Side-chain replacements in a minibinder against a VRR-NUC domain protein

The target was a VRR-NUC domain-containing protein from Betaproteobacteria.

Target sequence: MQGANAMTEKSFSGAPDLFGMEAPTKRTNSKPEAAALCEVLKALKAHPAVVWCERMNSGAARVGGRFVRFGFVGCPDVLGMLRDGRLLGVEVKAPKGKLRPEQAVFLERVRAGGGVAFVARDCRDVMQALGPL

Starting minibinder: MSEEEEELRRALIAAKIIASKDKEERKRYIKEFFEEAVEKDGEVTEETILKFNEQLRRAYRLYLRFLRAKKQ

Folding the sequences together gives this model.
């Protein structure tokens, strides 16, 4: 049974928040992805539903003049485990960042395999997916 | 051969993930699980995730029972 993510009034797959982003010349990366990751990780590690979570690898490396990824295609920024044992997968994006197809596929496979997966741009998204702190 | 051996190996990796106290060690075991699946199947499939969840839940329940017995 899935669908809470698909049915939530707020989590429309992390669509860009155009409200307030219309400020003239305001930088689209005023909260870069690294800062969003830090905020999301703090929220996940503090959340009572999360037993553990780990930032997965930033591990693309250049080998022989091309990028070589460590790990697997579409690996989310964070993998973890919930108190009921379900796998947790979280992709972190800056406010206007887009989910790449391979990332979307991995998150869907997590859901189809019985886990919980979502995109988070800040701690609010964590609470919407997992409930309040 | 192999299916039973594969399941045992996955169960051991899950147990290491649960028992790890060092986050770098835990990350390595998580990656080991998924990289092995990619090497075998070319990708992480729904079945990979299902088996991972099953093994994590089993390992976690055993760990919780161990903790409860230790306190009692």
């Amino acid at each position: 049974m899935q669908g809470a993510n698909a049915m939530t009034e707020k989590s429309f797959s992390g669509a860009p928040d155009l409200f307030g982003m219309e400020a003239p010349t305001k930088r689209t990366n005023s909260k870069p992805e690294a800062a969003a990751l830090c905020e999301v990780l703090k929220a996940l590690k503090a959340h009572p539903a999360v037993v553990w979570c780990e930032r997965m690898n930033s591990g693309a490396a250049r080998v022989g003049g091309r990028f070589v990824r460590f790990g697997f295609v579409g690996c989310p920024d964070v993998l973890g485990m919930l108190r009921d044992g379900r796998l947790l997968g979280v992709e972190v994006k800056a406010p206007k960042g887009k989910l790449r197809p391979e990332q979307a596929v991995f998150l869907e496979r997590v859901r189809a395999g019985g886990g919980v997966a979502f995109v988070a741009r800040d701690c609010r998204d964590v609470m919407q997916a997992l409930g309040p702190l | 051969m192999s299916e039973e051996e594969e399941e045992l190996r996955r169960a051991l990796i899950a147990a290491k993930i649960i028992a790890s106290k060092d986050k770098e060690e835990r990350k390595r075991y998580i990656k080991e699980f998924f990289e092995e699946a990619v090497e075998k199947d070319g990708e992480v499939t729904e079945e990979t995730i299902l088996k991972f969840n099953e093994q994590l839940r089993r390992a976690y329940r055993l760990y919780l029972r161990f903790l409860r017995a230790k306190k009692q």

All structures and binding changes below were predicted by computer, not measured.

The binder mutant K31Q/L56F was predicted to bind better than the starting design. In helix 2, Lys31 had packed on target Met56, whereas Gln31 lay against target Phe70. In helix 3, Phe56 kept the leucine's contact with target Met81 and also reached Trp52 and Gly85. The larger ring may have filled this hydrophobic patch more fully, although either replacement could have supplied the gain. This mutant became the template, the best design so far and the basis for further replacements.

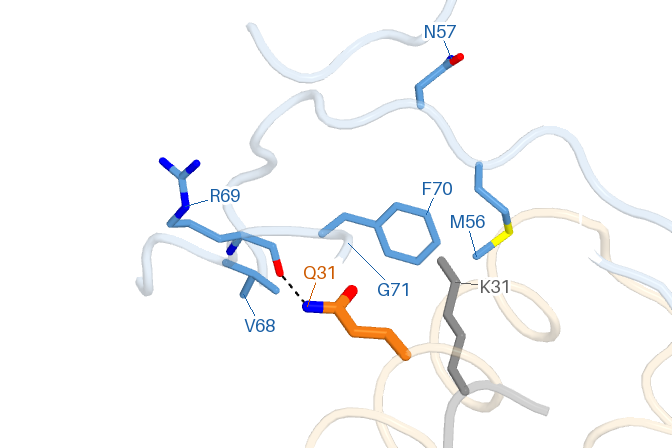
K31Q near target Met56, Phe70 and Gly71, with the old side chain gray, the new one orange and target residues blue. In every panel, a dashed line is a polar contact in that particular model; the text follows the consensus of the predictions, so the two can differ.

With R26L/L50F, the modelled interface deteriorated sharply. Binder Arg26 had packed on target Trp52 and formed a salt bridge with Glu54. Leucine, shorter and uncharged, kept only the tryptophan contact, and binder Ile17 and Ile18 lost their packing too. Position 50 only grazed target Gly113 before and after, so the arginine seemed the more important loss.

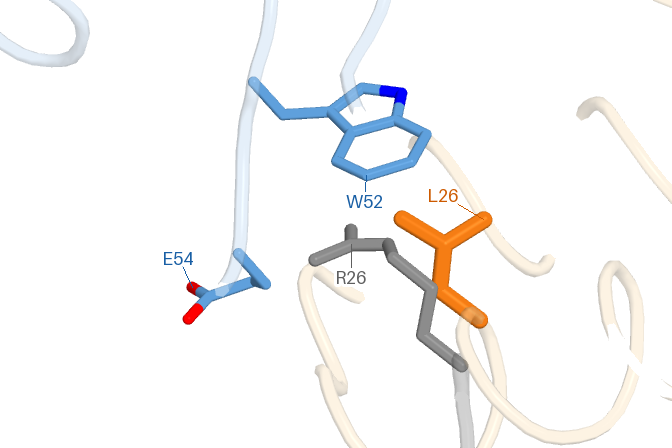
R26L beside target Trp52 and Glu54.

E35D/Q55N was predicted to improve binding and became the new template. Glu35 had only brushed target Arg69, and neither new side chain touched the target steadily. Binder Gln31, however, now packed on target Gly71 and hydrogen-bonded to its backbone, so the benefit may have been indirect.

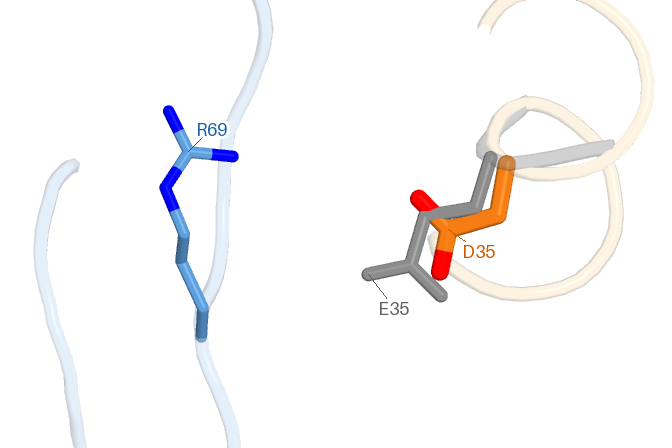
E35D near target Arg69.

The mutant I30L/E54R was predicted to bind far worse. Binder Ile30 had rested on target Trp52, Glu54 and Met56, and leucine lost the glutamate contact. Binder position 54 made no steady contact in either form. Isoleucine and leucine are equal in size but branch differently, so shape may have mattered at position 30.

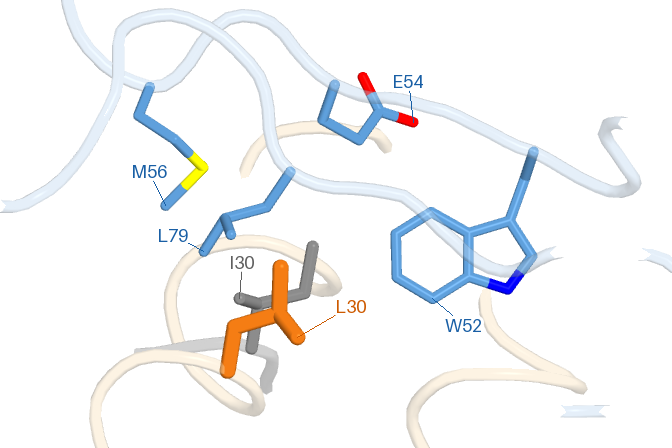
I30L among target Trp52, Glu54 and Met56.

E46K/N53Q was predicted to impair binding. Lys46 packed on target Ala112 as the glutamate had, and Gln53 preserved the asparagine's hydrogen bonds to the backbone of target Leu87 and Gly113. Yet binder Ile17, Ile30 and Phe34 each lost some packing. The longer amide might have nudged the binder outward, or the new positive charge might have been unwelcome near target Arg109.

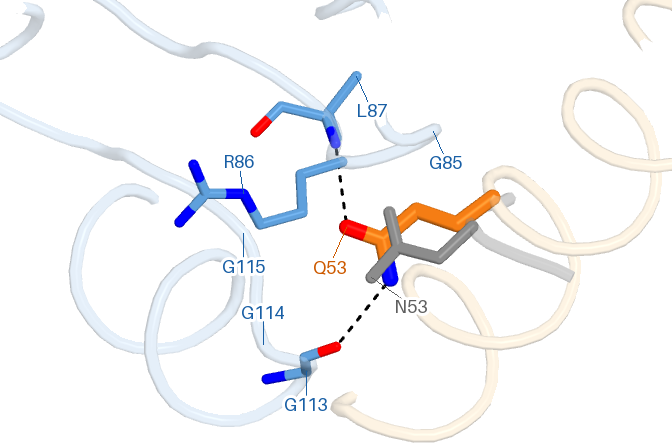
N53Q beside target Arg86, Leu87 and Gly113.

The modelled interface also deteriorated with E24Y/E43G. Position 24 had no steady target contact as glutamate or tyrosine. Glu43, in the binder loop between helices 2 and 3, had formed a salt bridge with target Arg109. Glycine removed that bridge and may also have loosened the loop.

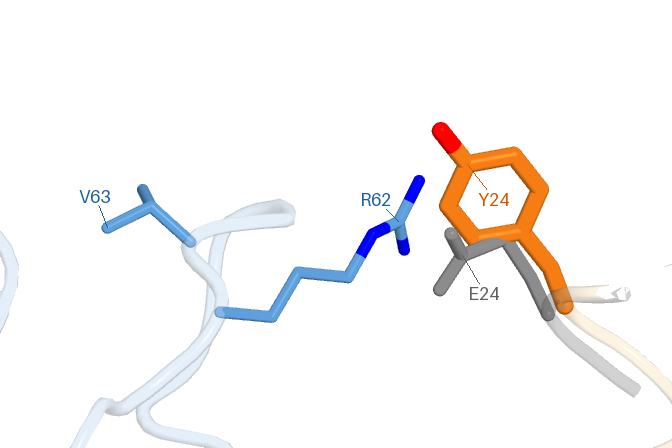
E24Y with target Arg62 and Val63.

R26E/I49L was predicted to bind far worse, and no reliable binding arrangement emerged. In the template, binder Ile49 sat among target Leu87, Phe106, Val110 and Gly113, where leucine may have fitted poorly. Glu26, meanwhile, would have put a negative charge opposite target Glu54. As with R26L, losing the salt bridge was a plausible cause.

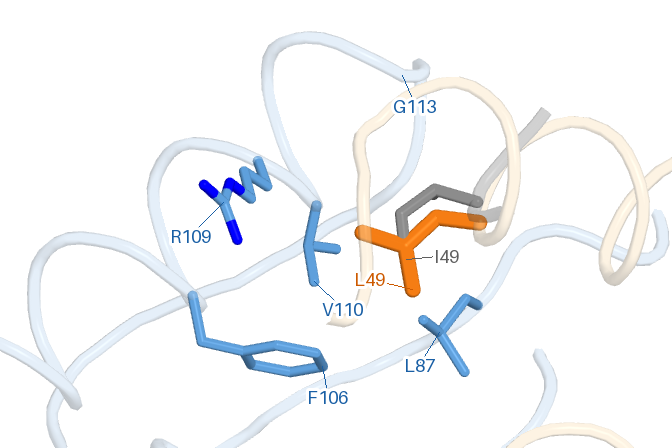
I49L laid onto the template's pose, among target Leu87, Phe106, Val110 and Gly113.

For K23R/E46M, the modelled interface deteriorated greatly and the binder shifted on the target. Lys23 had packed on target Glu54, but arginine made no steady contact despite its similar charge. Met46 gave up the glutamate's contact with target Ala112 and only skimmed Arg109. Either replacement could have caused the shift.

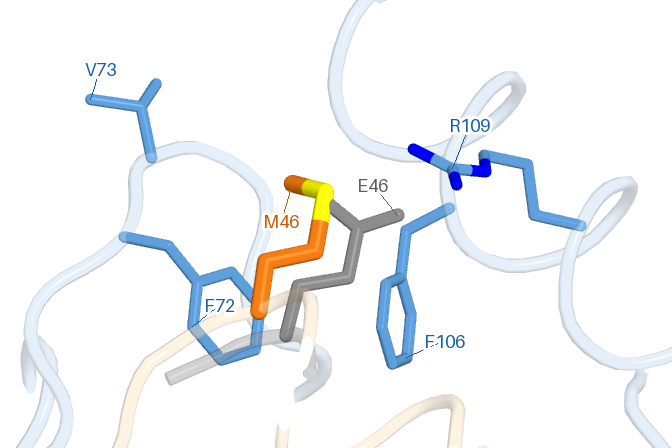
E46M near target Phe106 and Arg109, with the old binder laid onto the new pose.

I18V/Q31K was predicted to bind worse. Val18, in helix 1, still packed on target Met81, as isoleucine had. Lys31 retained target Phe70 but lost both the packing and the backbone hydrogen bond to Gly71. This suggested that a neutral amide suited that target loop better than lysine did.

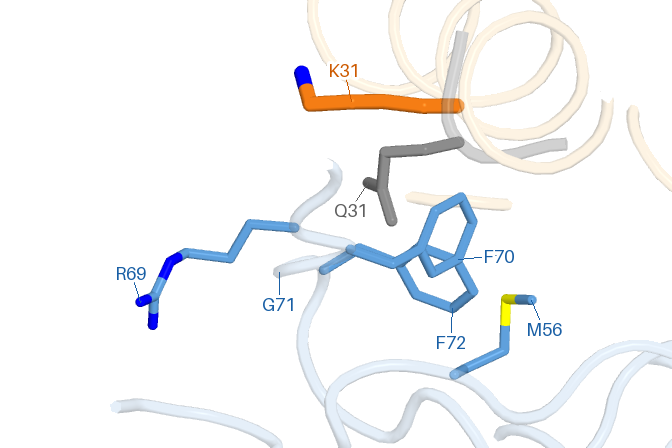
Q31K beside target Phe70 and Gly71.

I17V/N53Y was predicted to impair binding severely, leaving the binder's placement uncertain. Ile17 had packed on target Trp52, and valine offered less reach. Asn53 had hydrogen-bonded to the backbone of target Leu87 and Gly113, a role that a bulky tyrosine could hardly copy. Together with the milder N53Q result, this hinted that the site preferred a compact amide.

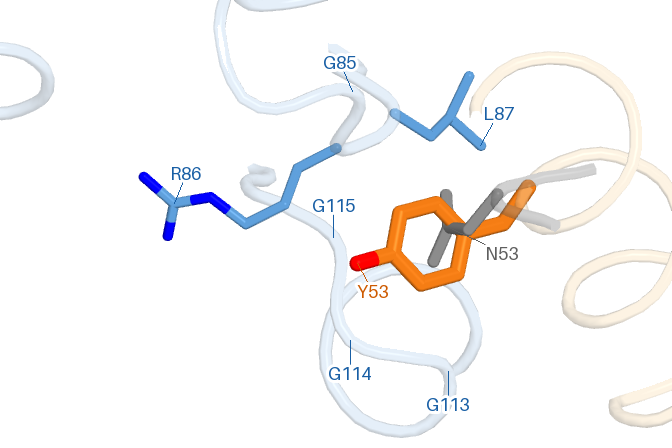
N53Y near target Arg86, Leu87 and Gly113.

The mutant V44K/Y60F was likewise predicted to bind far worse and had no dependable pose. In the binder loop, Val44 had packed on target Phe72 and Phe106 while making a backbone hydrogen bond to Arg109. Lysine would have brought a positive charge between those rings and close to the arginine. That seemed more disruptive than removing the hydroxyl of Tyr60, which had rested on target Val51, Met81 and Arg83, but the effects were not separated.

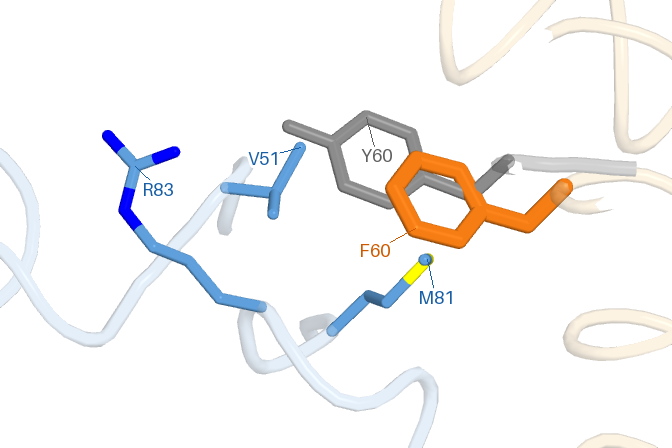
Y60F beside target Val51, Met81 and Arg83.

With F52Y/R57G, the modelled interface deteriorated so far that no trustworthy pose remained. Binder Phe52 had packed on target Trp52 and Leu87, a nonpolar setting where an added hydroxyl might find no partner. Arg57 had scarcely touched target Asp84 and Gly85, but glycine could have weakened helix 3.

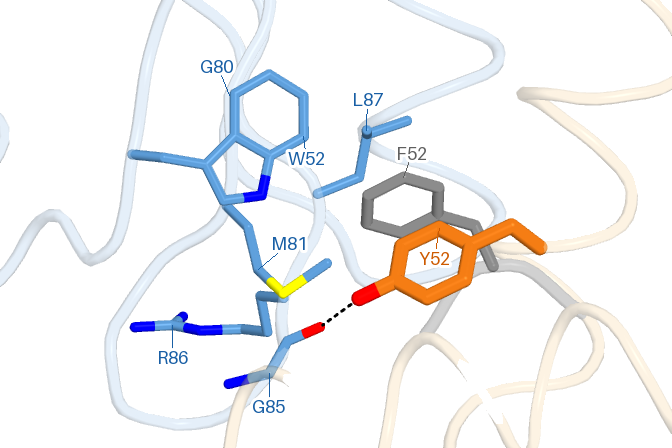
F52Y near target Trp52, Met81 and Leu87.

V44I/I49F was predicted to bind much worse. Ile44 kept target Phe72 and the backbone hydrogen bond to Arg109 but lost Phe106. Phe49 traded target Gly113 for Arg109, while binder Ile30 and Phe34 lost packing in helix 2. Both replacements added bulk at the same patch, perhaps propping the surfaces apart.

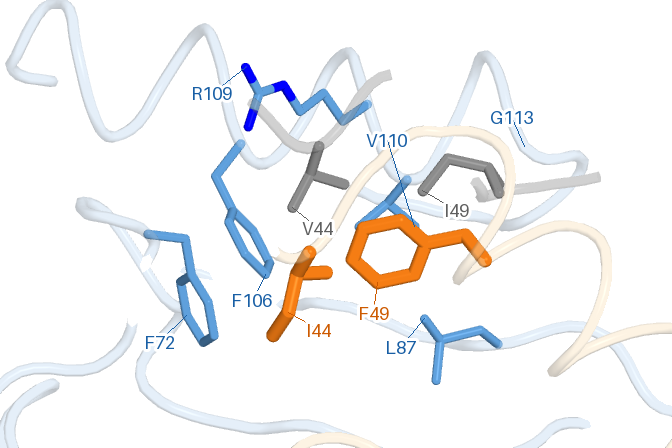
I49F and V44I among target Phe72, Leu87, Phe106 and Arg109.

A large loss of binding was predicted for E46V/F52H, which could not be placed reliably on the target. Valine replaced the glutamate that had packed on target Ala112, and histidine put a polar ring where binder Phe52 had met target Trp52 and Leu87. Like F52Y, this was consistent with a need for a nonpolar ring at position 52.

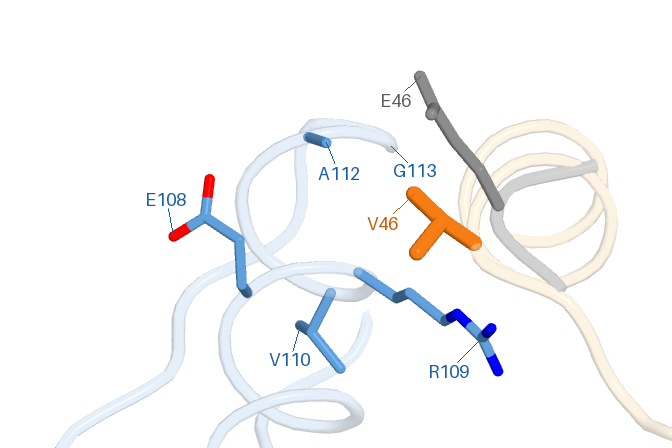
E46V laid onto the template's pose, near target Arg109, Ala112 and Gly113.

The modelled interface improved with L8R/R57A, and this mutant became the template. Position 8 had no steady target contact, and position 57 merely grazed target Asp84 and Gly85 before and after, so the contacts did not explain the gain. Alanine does favor helices, unlike the glycine tried there earlier.

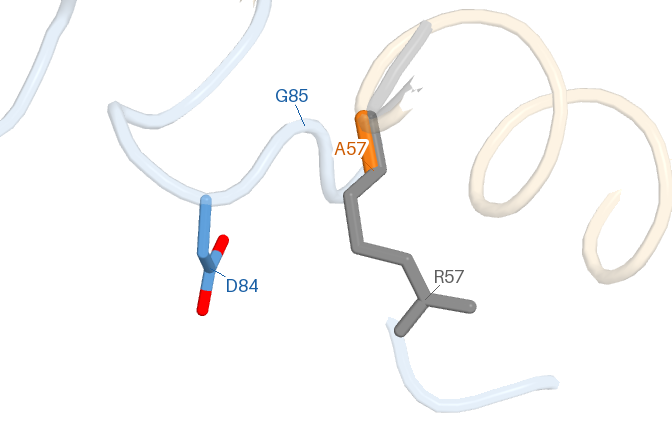
R57A near target Asp84 and Gly85.

T45W/A57Q was predicted to leave binding about the same and was not kept. Trp45 packed on target Arg109, which threonine had only brushed, and binder Phe52 gained a contact with target Met81. Gln57 stayed as marginal as alanine. Added contact evidently did not guarantee a better prediction.

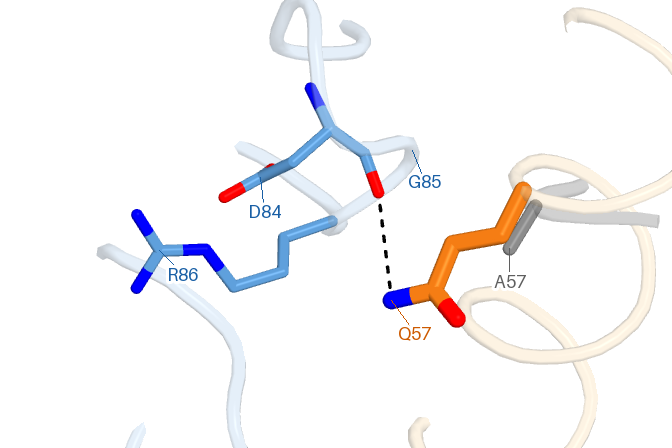
A57Q near target Asp84, Gly85 and Arg86.

K23N/F34W was predicted to impair binding greatly. Asn23 still packed on target Glu54, and Trp34 met target Phe72, Leu79 and Leu87 just as phenylalanine had. The contacts thus offered no explanation, although the larger ring could have crowded this hydrophobic site.

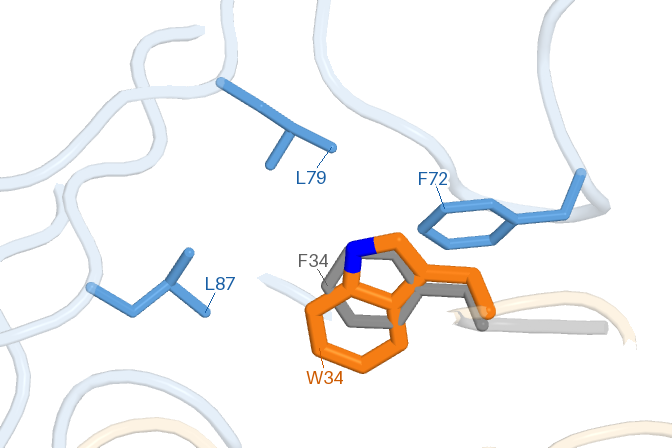
F34W among target Phe72, Leu79 and Leu87.

The mutant I30L/E46P was predicted to bind far worse. Leu30 kept only target Trp52, losing Glu54 and Met56, and binder Phe34 lost target Leu79. Pro46 retained target Ala112 and added Arg109. Leucine at position 30 had again reduced the packing, pointing to a preference for isoleucine, though proline may have contributed.

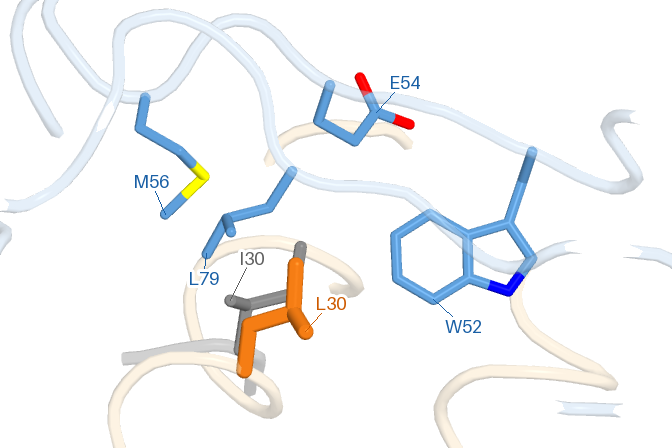
I30L near target Trp52, Glu54, Met56 and Leu79.

With E24D/F56Y, the modelled interface deteriorated markedly. Position 24 again made no steady target contact. Tyr56 held target Trp52 and Met81 but lost Gly85, while binder Phe34 lost target Leu87 and binder Phe52 lost target Trp52. The hydroxyl probably fitted badly where the plain ring had sat.

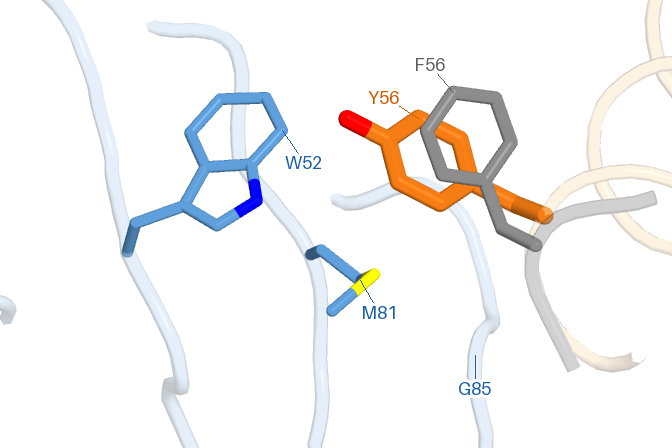
F56Y among target Trp52, Met81 and Gly85.

The best design overall was the template carrying L8R/K31Q/E35D/Q55N/L56F/R57A. It was predicted to bind far better than the starting minibinder, with a confidently modelled interface.

Final minibinder: MSEEEEERRRALIAAKIIASKDKEERKRYIQEFFDEAVEKDGEVTEETILKFNENFARAYRLYLRFLRAKKQ

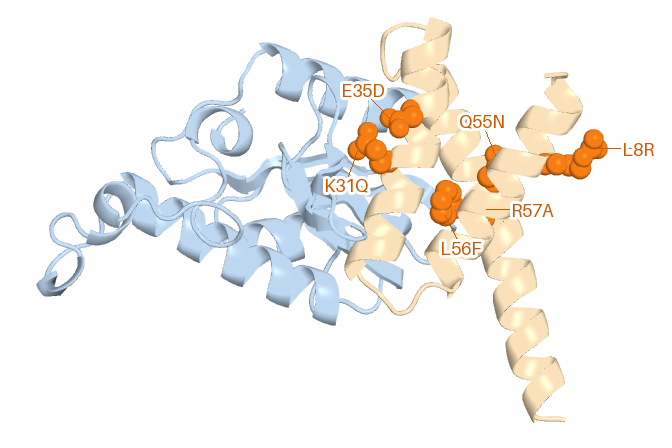
The whole final complex, with the target pale blue, the binder pale orange and the side chains that differ from the start as orange spheres.

The predictions favored closely fitted nonpolar side chains over the target's hydrophobic surface, which included Trp52, Met56, Phe72, Leu79, Met81, Leu87 and Phe106. On the binder, this meant phenylalanine at 34, 52 and 56, isoleucine at 30 and 49, and valine at 44, supported by Ile17, Ile18 and Tyr60. Around these, they favored Arg26 and Lys23 facing target Glu54, Glu43 facing target Arg109, and the amides Gln31 and Asn53 bonding to the target backbone. Glutamate fared best at 46, while 57 accepted alanine or glutamine.

The predictions argued against removing the salt bridges, putting polar rings at 52 or 56, adding bulk at 34, 44, 49 or 53, and exchanging isoleucine for leucine at 30 or 49. Because every mutant carried a pair of replacements, these preferences for individual positions remained inferences.